The target is an NTP pyrophosphohydrolase MazG-like domain-containing protein.

Target sequence: MNTLDQLVKAVEQWSIDKDLHNGNSDRQALKFYEEAGEVASALSRGQMDALKDGIGDTVVTLIILAQQHDMTLQECLQYAYDEIKGRKGKTINGTFIKEADLKE

Starting nanobody, numbered sequentially along the chain: QVQLQESGGGLVQAGGSLRLSCAASERTSSLGAVGWFRQGPGKEREFAAAIRLISGVTYYADSVKGRFTISRDNDKNTVYLQMNSLKPDDTAVYYCAARERGRGGRVYEPESYSYWGQGTQVTVSS

Predicted complex (target, then binder):
């Protein structure tokens, strides 16, 4: 089994080989929504192999979208993680509620 | 505002070589791509070469493939265009162009670039 870094780099190279990284990013965003919809469909039908495929395909679309904008998935994820890593709060009913939002 | 300064142009005999430089006023790590475009006498501006600075992937117009090489030196904030086996048809003003990260668009399209240099003349004599 490849590491996550190895897989991301392999997908990036595959995208370059197929010229997908030069594609239209609006259309790539539509592909992302299509794959996200397939994840939801797999969940609603209890189809675990389709769920695995959908999660993977969704990540692939985001890798390509990042390439089209001269970014990497890693830097986008790092940006998001830097925001959340010091965030305080607690999880209520499966949803993380920031500490500032706990006082209603 | 990124400012770009081309250098290295000049007169060269056919079959010769030149190396153009494009120095950026800001770190190339803040840029998404750098491209070279050229405009020959009586011709429209055309794409020559580009590099995506994050991935290092390079692109070449068919007319220069195998003869031109684009490269970068991040320590000097500079992108180079090595031009070998020059032909009289390569005579043109060569423009360096750059775009910010996140902008997007195809690297061979001039509309995808935000910043342009003033150009440097390359003349190839027979």
């Amino acid at each position: 089994m490849n590491t996550l870094d190895q897989l991301v780099k392999a997908v990036e190279q595959w995208s370059i080989d197929k010229d997908l990284h030069n594609g239209n990013s609006d259309r790539q965003a539509l592909k992302f929504y299509e794959e996200a919809g397939e994840v939801a469909s797999a969940l609603s039908r209890g189809q675990m192999d389709a769920l695995k495929d959908g999660i993977g395909d969704t990540v692939v679309t985001l890798i390509i979208l990042a390439q089209q904008h001269d970014m990497t998935l890693q830097e986008c994820l790092q940006y998001a993680y830097d925001e959340i890593k010091g965030r305080k709060g607690k999880t209520i009913n499966g949803t993380f509620i920031k500490e500032a939002d706990l006082k209603e | 505002q990124v400012q770009l300064q081309e250098s290295g142009g000049g007169l060269v005999q056919a079959g010769g070589s030149l190396r153009l430089s494009c120095a950026a006023s800001e770190r190339t790590s803040s840029l998404g791509a750098v491209g070279w475009f050229r405009q020959g006498p009586g011709k429209e501006r055309e794409f020559a070469a580009a590099i995506r600075l994050i991935s290092g992937v390079t692109y070449y117009a068919d007319s220069v493939k195998g003869r031109f090489t684009i490269s970068r030196d991040n320590d000097k904030n500079t992108v180079y265009l090595q031009m070998n086996s020059l032909k009289p048809d390569d005579t043109a003003v060569y423009y360096c162009a750059a775009r910010e990260r996140g902008r997007g668009g195809r690297v061979y399209e001039p509309e995808s670039y935000s910043y342009w240099g003033q150009g440097t003349q390359v003349t190839v004599s027979s």

All structures and binding effects described here are computed, not measured.

## Variant 1

The binder substitution p.Gly32Asp adds an acid to CDR1. The starting design has no reliable placement on the target, so Gly32 has no known partner. The variant is inferior by the score. It is also unplaced, leaving no contacts to explain why.

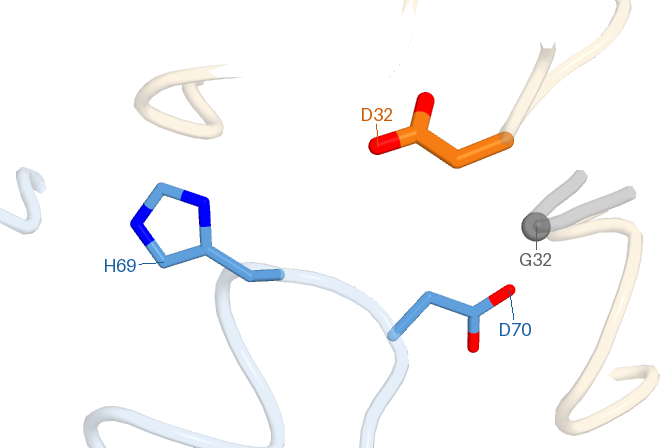
Binder p.Gly32Asp near target His69 and Asp70, with the old side chain gray, the new one orange and target residues blue. Only one of the repeated predictions is pictured each time, with dashes for its possible hydrogen bonds; the text counts only contacts that most of the models share.

## Variant 2

In CDR3, p.Gly104Tyr puts an aromatic ring at another glycine without assignable contacts. The modelled interaction gets weaker, and the binding mode stays unresolved.

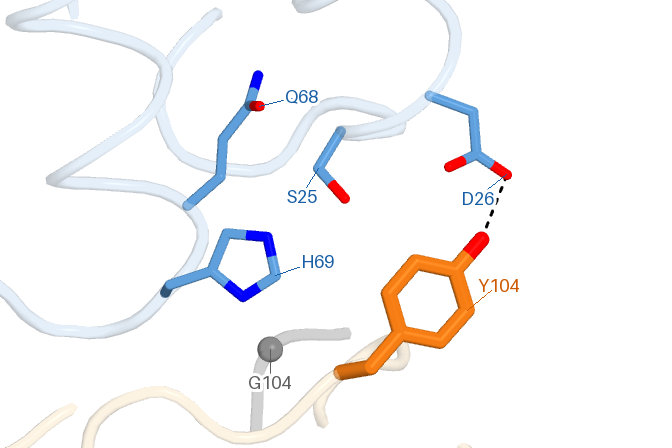
Binder p.Gly104Tyr with target Ser25, Asp26, Gln68 and His69.

## Variant 3

The combination p.Gly102Leu + p.Arg106Ser + p.Ser112Thr changes three CDR3 residues, none with an established partner. By the score, the result is inferior. No dependable pose emerges, and the starting design remains the current lead.

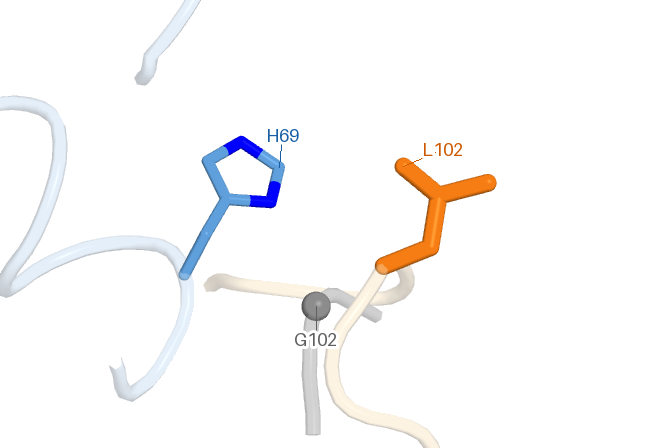
Binder p.Gly102Leu beside target His69.

## Variant 4

In CDR2, p.Ser55Trp replaces a small polar residue, also without defined contacts, with a large aromatic one. The modelled interaction gets much stronger, and this variant becomes the current lead.

The binder now has a defined pose. Trp55 lies against target Glu12, Ile16, Gln67, Asp70 and Met71 and hydrogen-bonds to Glu12. Its broad indole ring probably anchors the binder by covering nonpolar surface while offering a hydrogen-bond donor.

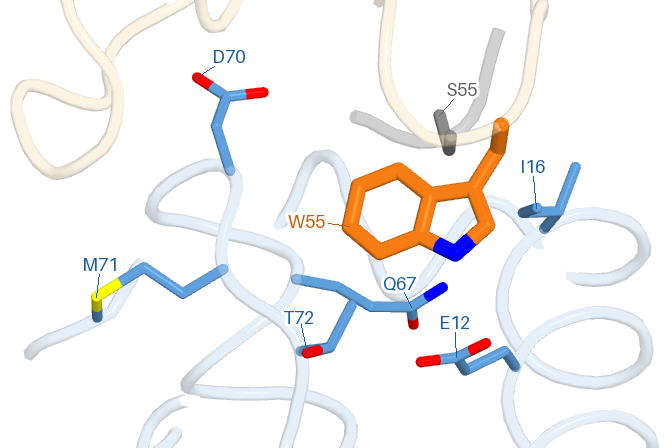
Binder p.Ser55Trp among target Glu12, Ile16, Gln67, Asp70, Met71 and Thr72.

## Variant 5

This variant carries p.Gly32Arg + p.Arg99His + p.Gly105Ser. Binder Gly32 grazes target Asp70, Arg99 in CDR3 forms a salt bridge with it, and Gly105 brushes target Gln68. The variant is far inferior by the score, with no trustworthy pose. Losing the salt bridge is a plausible cause, though the three effects cannot be separated.

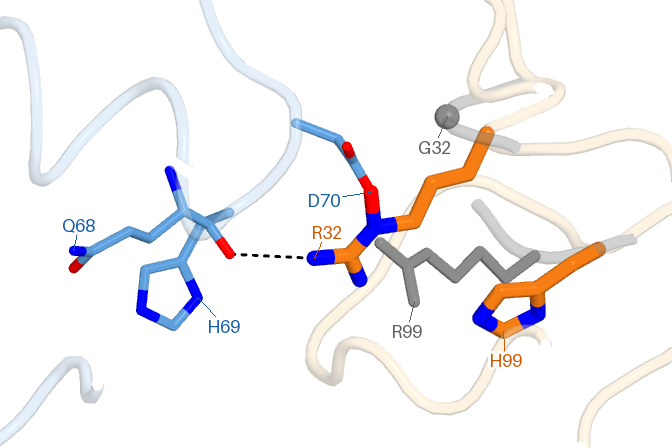
Binder p.Gly32Arg and p.Arg99His with target Gln68, His69 and Asp70.

## Variant 6

The set p.Val57Thr + p.Tyr59Phe + p.Arg106Gln spans CDR2 and CDR3. Binder Val57 rests on target Ile16, Tyr59 hydrogen-bonds to target His21 and leans on Asn22, and Arg106 has no stable partner. The variant is superior by the score, and all three substitutions enter the current lead.

Thr57 now contacts and hydrogen-bonds to target His21, Phe59 stays on Asn22, and Gln106 bonds to the Asn22 backbone. Binder Arg52 gains target Gln68. Binder Trp55 gains His21 but loses Asp70 and its hydrogen bond to Glu12, while binder Ile54 leaves Met71. A better fit to the target's His21–Asn22 loop may explain the gain, which belongs to the set as a whole.

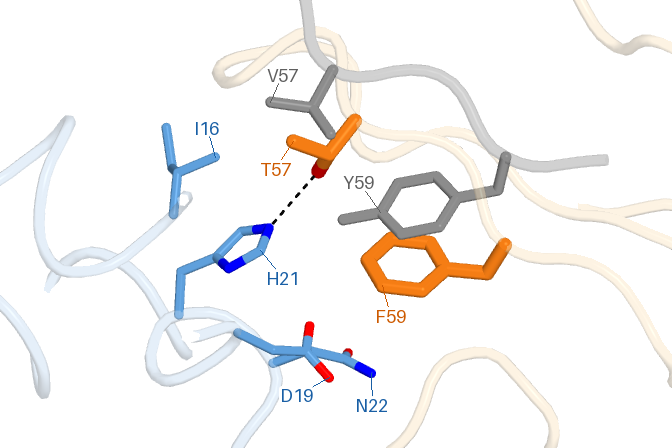
Binder p.Tyr59Phe and p.Val57Thr with target Ile16, Asp19, His21 and Asn22.

## Variant 7

In CDR2, p.Arg52Met removes a charge. Binder Arg52 forms a salt bridge with target Asp70, lies against Gln68, and hydrogen-bonds to Asn22 and the backbones of Gln67 and Gln68. The modelled interaction gets stronger, making this the current lead.

Met52 settles against target His21 and Asn22. Binder Phe59, Arg101 and Gln106 add contacts with target His21, Asp70 and Asn22, respectively. Burying arginine may cost more than its polar bonds repay, whereas flexible, neutral methionine may allow a closer fit.

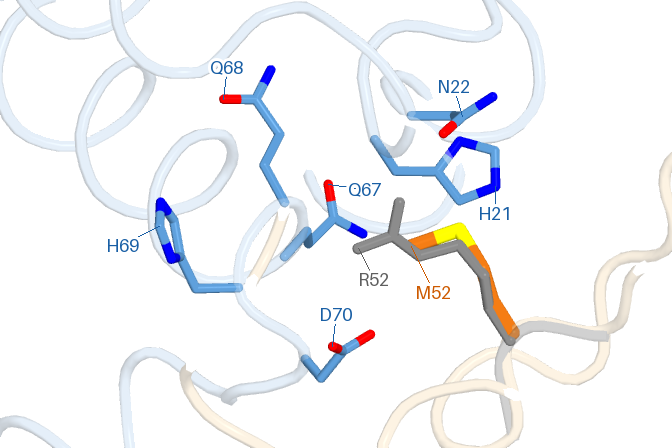
Binder p.Arg52Met with target His21, Asn22 and Gln67 through Asp70.

## Variant 8

The substitution p.Arg101Phe alters a CDR3 arginine that rests on target Asp70, hydrogen-bonds to its backbone and forms a salt bridge with Glu75. By the score, this variant is far inferior. Its placement becomes uncertain, probably because phenylalanine offers this acidic patch neither charge nor a hydrogen-bond donor.

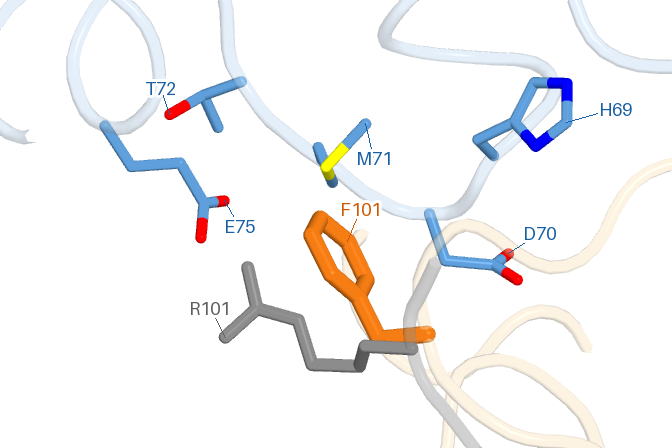
Binder p.Arg101Phe, overlaid on the earlier design's pose, with target His69 through Thr72 and Glu75.

## Variant 9

With p.Ile54Arg, a cation replaces a CDR2 residue that sits against target Asp70. The modelled interaction gets much weaker, and no reliable pose remains. Despite the nearby acid, a long charged chain may fit poorly here, or may repel binder Arg99 and Arg101, which already engage Asp70.

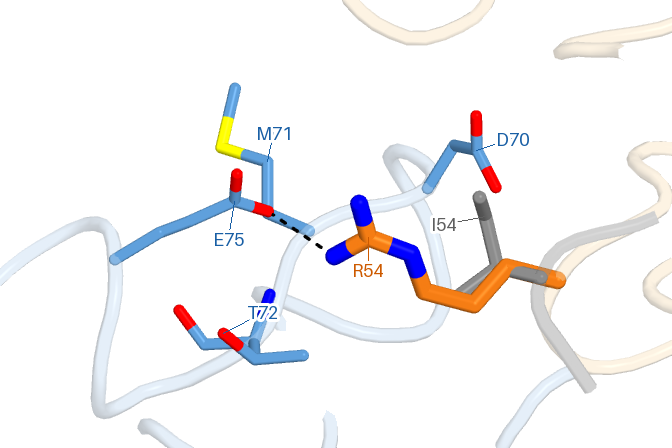
Binder p.Ile54Arg near target Asp70, Met71, Thr72 and Glu75.

## Variant 10

The substitution p.Ser114Asp changes a CDR3 residue with no lasting target contact. The score is essentially unchanged, and the current lead stays. Asp114 also lies off the interface, which probably explains the tolerance, although the backbone of binder Arg103 loses its hydrogen bond to target His69.

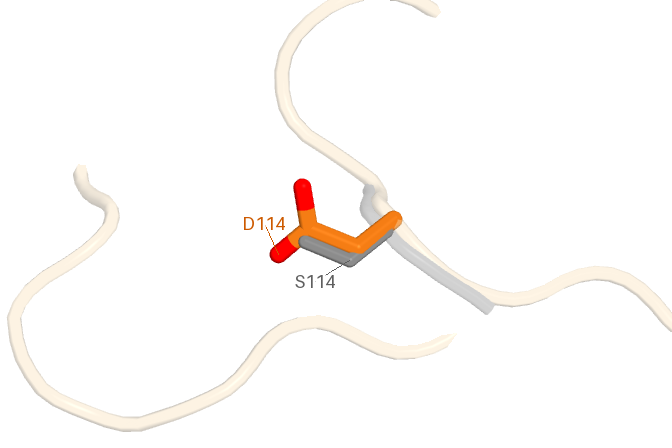
Binder p.Ser114Asp, with no target residue close enough to draw.

## Variant 11

The substitution p.Trp55His shrinks the ring that covers target Glu12, Ile16, His21 and Gln67 and now hydrogen-bonds to the Gln67 backbone. This variant is inferior by the score. His55 retains only Glu12 and Ile16, suggesting that it is too small to span the patch.

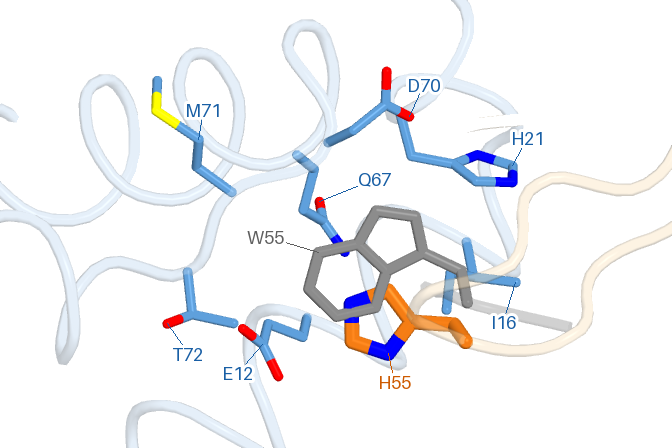
Binder p.Trp55His with target Glu12, Ile16, His21, Gln67 and Asp70 through Thr72.

## Variant 12

In p.Arg99Gly + p.Gly104Trp + p.Gly105Asp, the binder arginine paired with target Asp70 changes along with two glycines. Gly104 skims target Gln68, His69 and Asp70, and Gly105 skims Asn22 and Gln68. The modelled interaction gets far weaker, and the pose is unresolved. The missing salt bridge, added bulk or new negative charge could each contribute.

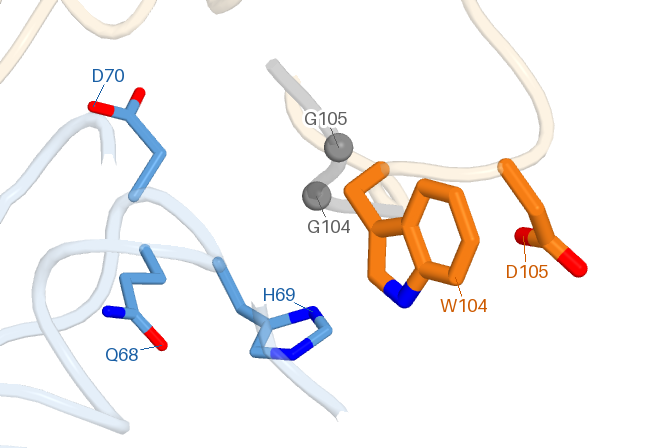
Binder p.Gly104Trp and p.Gly105Asp near target Gln68, His69 and Asp70.

## Variant 13

On its own, p.Arg99Gln swaps the binder's salt-bridge partner for target Asp70 for a neutral amide. The result is far inferior by the score, with no credible placement. Glutamine can still hydrogen-bond, so arginine's charge and reach appear to matter. This loss could also account for variants 5 and 12.

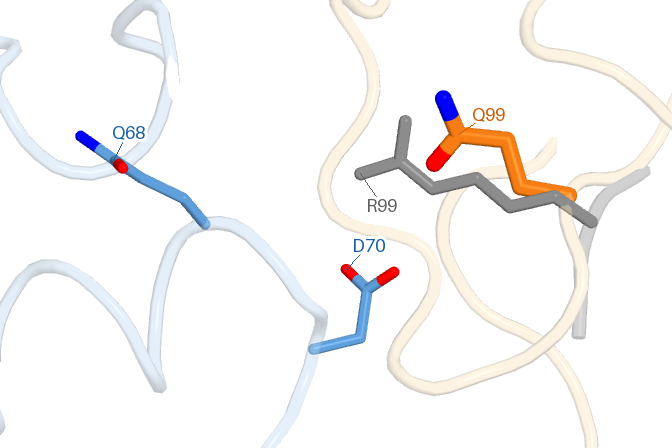
Binder p.Arg99Gln, overlaid on the earlier design's pose, with target Gln68 and Asp70.

## Variant 14

This variant combines p.Phe59Gln + p.Glu100Tyr + p.Gly102Thr. Binder Phe59 covers target His21 and Asn22, Glu100 grazes Asp70, and the Gly102 backbone hydrogen-bonds to His69. The modelled interaction gets much weaker.

Tyr100 still only grazes target Asp70, while Thr102 keeps the His69 bonds and adds Met71. Gln59 hydrogen-bonds to Asn22 but loses the ring's packing, and binder Gln106 and Val107 lose contacts with Asn22. A looser hold on that loop is a likely cause, though no substitution is isolated.

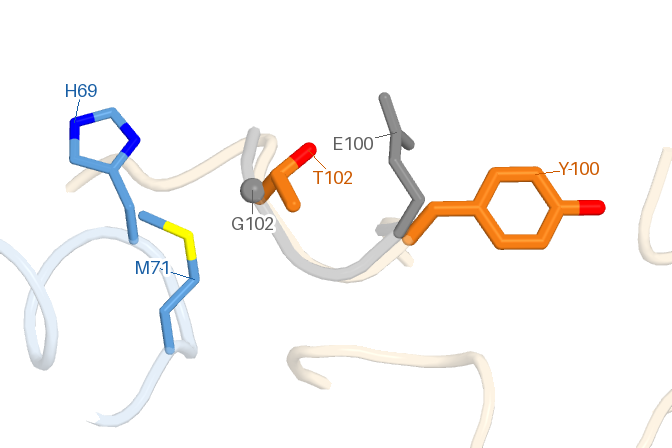
Binder p.Gly102Thr and p.Glu100Tyr with target His69 and Met71.

## Variant 15

The set p.Trp55Leu + p.Thr57Val + p.Arg103Glu alters the binder tryptophan spanning target Glu12, Ile16, His21 and Gln67. It also changes Thr57, which touches Ile16 and hydrogen-bonds to His21, and Arg103, whose backbone bonds to His69. By the score, the variant is far inferior.

Leu55 reaches only target His21 and Gln67, Val57 keeps its packing without the hydrogen bond, and Glu103 hardly meets His69. Binder Met52 loses His21 and Asn22, and Gln106 loses Gly23. The damage appears widespread, and no single cause is separable here.

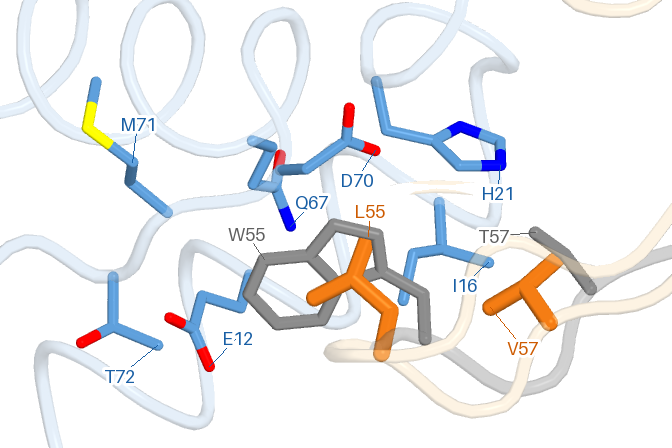
Binder p.Trp55Leu and p.Thr57Val with target Glu12, Ile16, His21, Gln67 and Asp70 through Thr72.

## Variant 16

The substitutions p.Arg99Tyr + p.Gly102Glu + p.Gln106Leu all lie in CDR3. Binder Arg99 pairs with target Asp70, Gly102 bonds to His69, and Gln106 rests on Asn22 and Gly23 while bonding to the Asn22 backbone. The modelled interaction gets far weaker, without a dependable pose. Given variant 13, losing Arg99 may suffice.

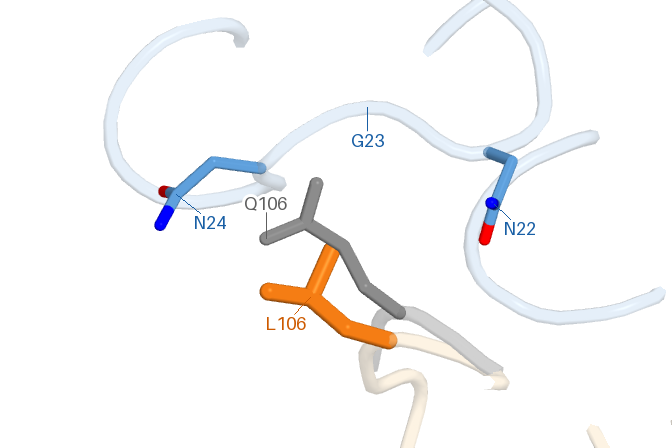
Binder p.Gln106Leu, overlaid on the earlier design's pose, with target Asn22, Gly23 and Asn24.

## Variant 17

With p.Arg99Ser + p.Gly102Glu + p.Gln106Asp, the same binder contacts to target Asp70, His69, Asn22 and Gly23 are changed. This variant is far inferior by the score and has no settled placement. Arg99 is again missing, and two added acids may be unfavorable near target Asp70.

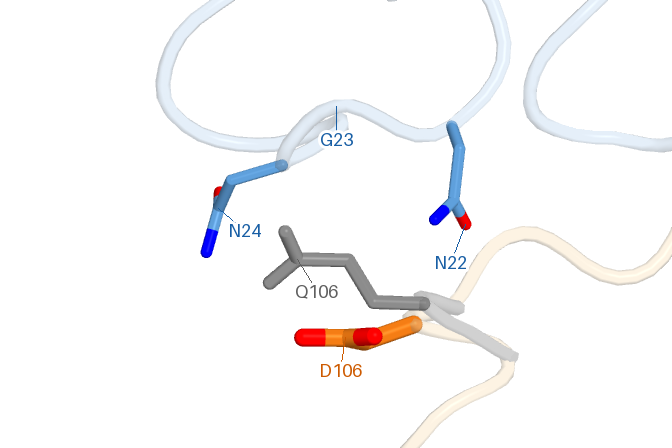
Binder p.Gln106Asp, overlaid on the earlier design's pose, with target Asn22, Gly23 and Asn24.

## Variant 18

Alone, p.Trp55Leu puts an aliphatic chain in place of the indole that covers target Glu12, Ile16, His21 and Gln67. The modelled interaction gets much weaker.

Leu55 keeps target Ile16, His21 and Gln67 but loses Glu12 and the hydrogen bond to the Gln67 backbone. Binder Met52 and Gln106 lose the same contacts as in variant 15, so this substitution could explain that result too. Hydrophobicity alone seems insufficient at position 55.

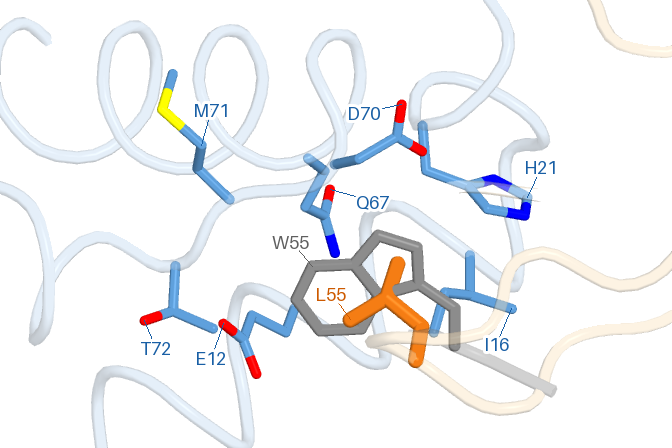
Binder p.Trp55Leu with target Glu12, Ile16, His21, Gln67 and Asp70 through Thr72.

## Final design and target preferences

The best design is variant 7, carrying p.Arg52Met + p.Ser55Trp + p.Val57Thr + p.Tyr59Phe + p.Arg106Gln. It is far superior to the start by the score, and its predicted interface is moderately confident.

Final sequence: QVQLQESGGGLVQAGGSLRLSCAASERTSSLGAVGWFRQGPGKEREFAAAIMLIWGTTFYADSVKGRFTISRDNDKNTVYLQMNSLKPDDTAVYYCAARERGRGGQVYEPESYSYWGQGTQVTVSS

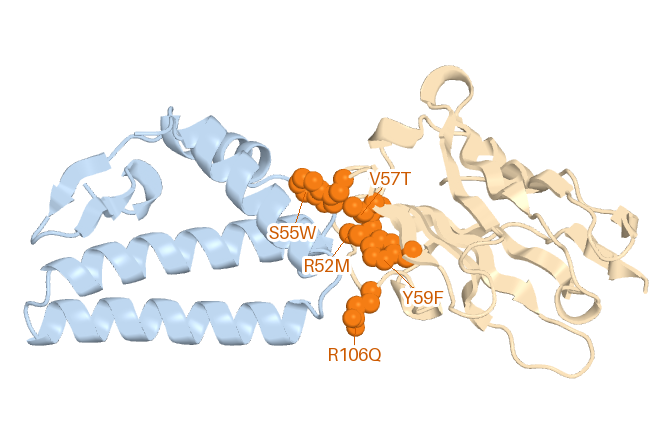
The final complex, with the target pale blue, the binder pale orange and side chains that differ from the start as orange spheres.

The predictions favor a large aromatic residue with a hydrogen-bond donor at binder position 55, spanning target His21 and the helical residues Glu12, Ile16 and Gln67. Tryptophan outperforms serine, histidine and leucine there.

Along the target's His21–Gly23 loop, they favor neutral side chains that pack or hydrogen-bond: binder Met52, Thr57, Phe59, Gln106 and Val107. Of these, only Met52 is supported by a single substitution. At target Asp70 and Glu75, they favor binder Arg99 and Arg101, respectively, with Ile54 against Asp70 and the CDR3 backbone at Gly102 bonding to His69.

The changes to avoid, by these predictions, are shrinking binder Trp55, removing Arg99 or Arg101, and placing arginine at 52 or 54 just because an acid is nearby.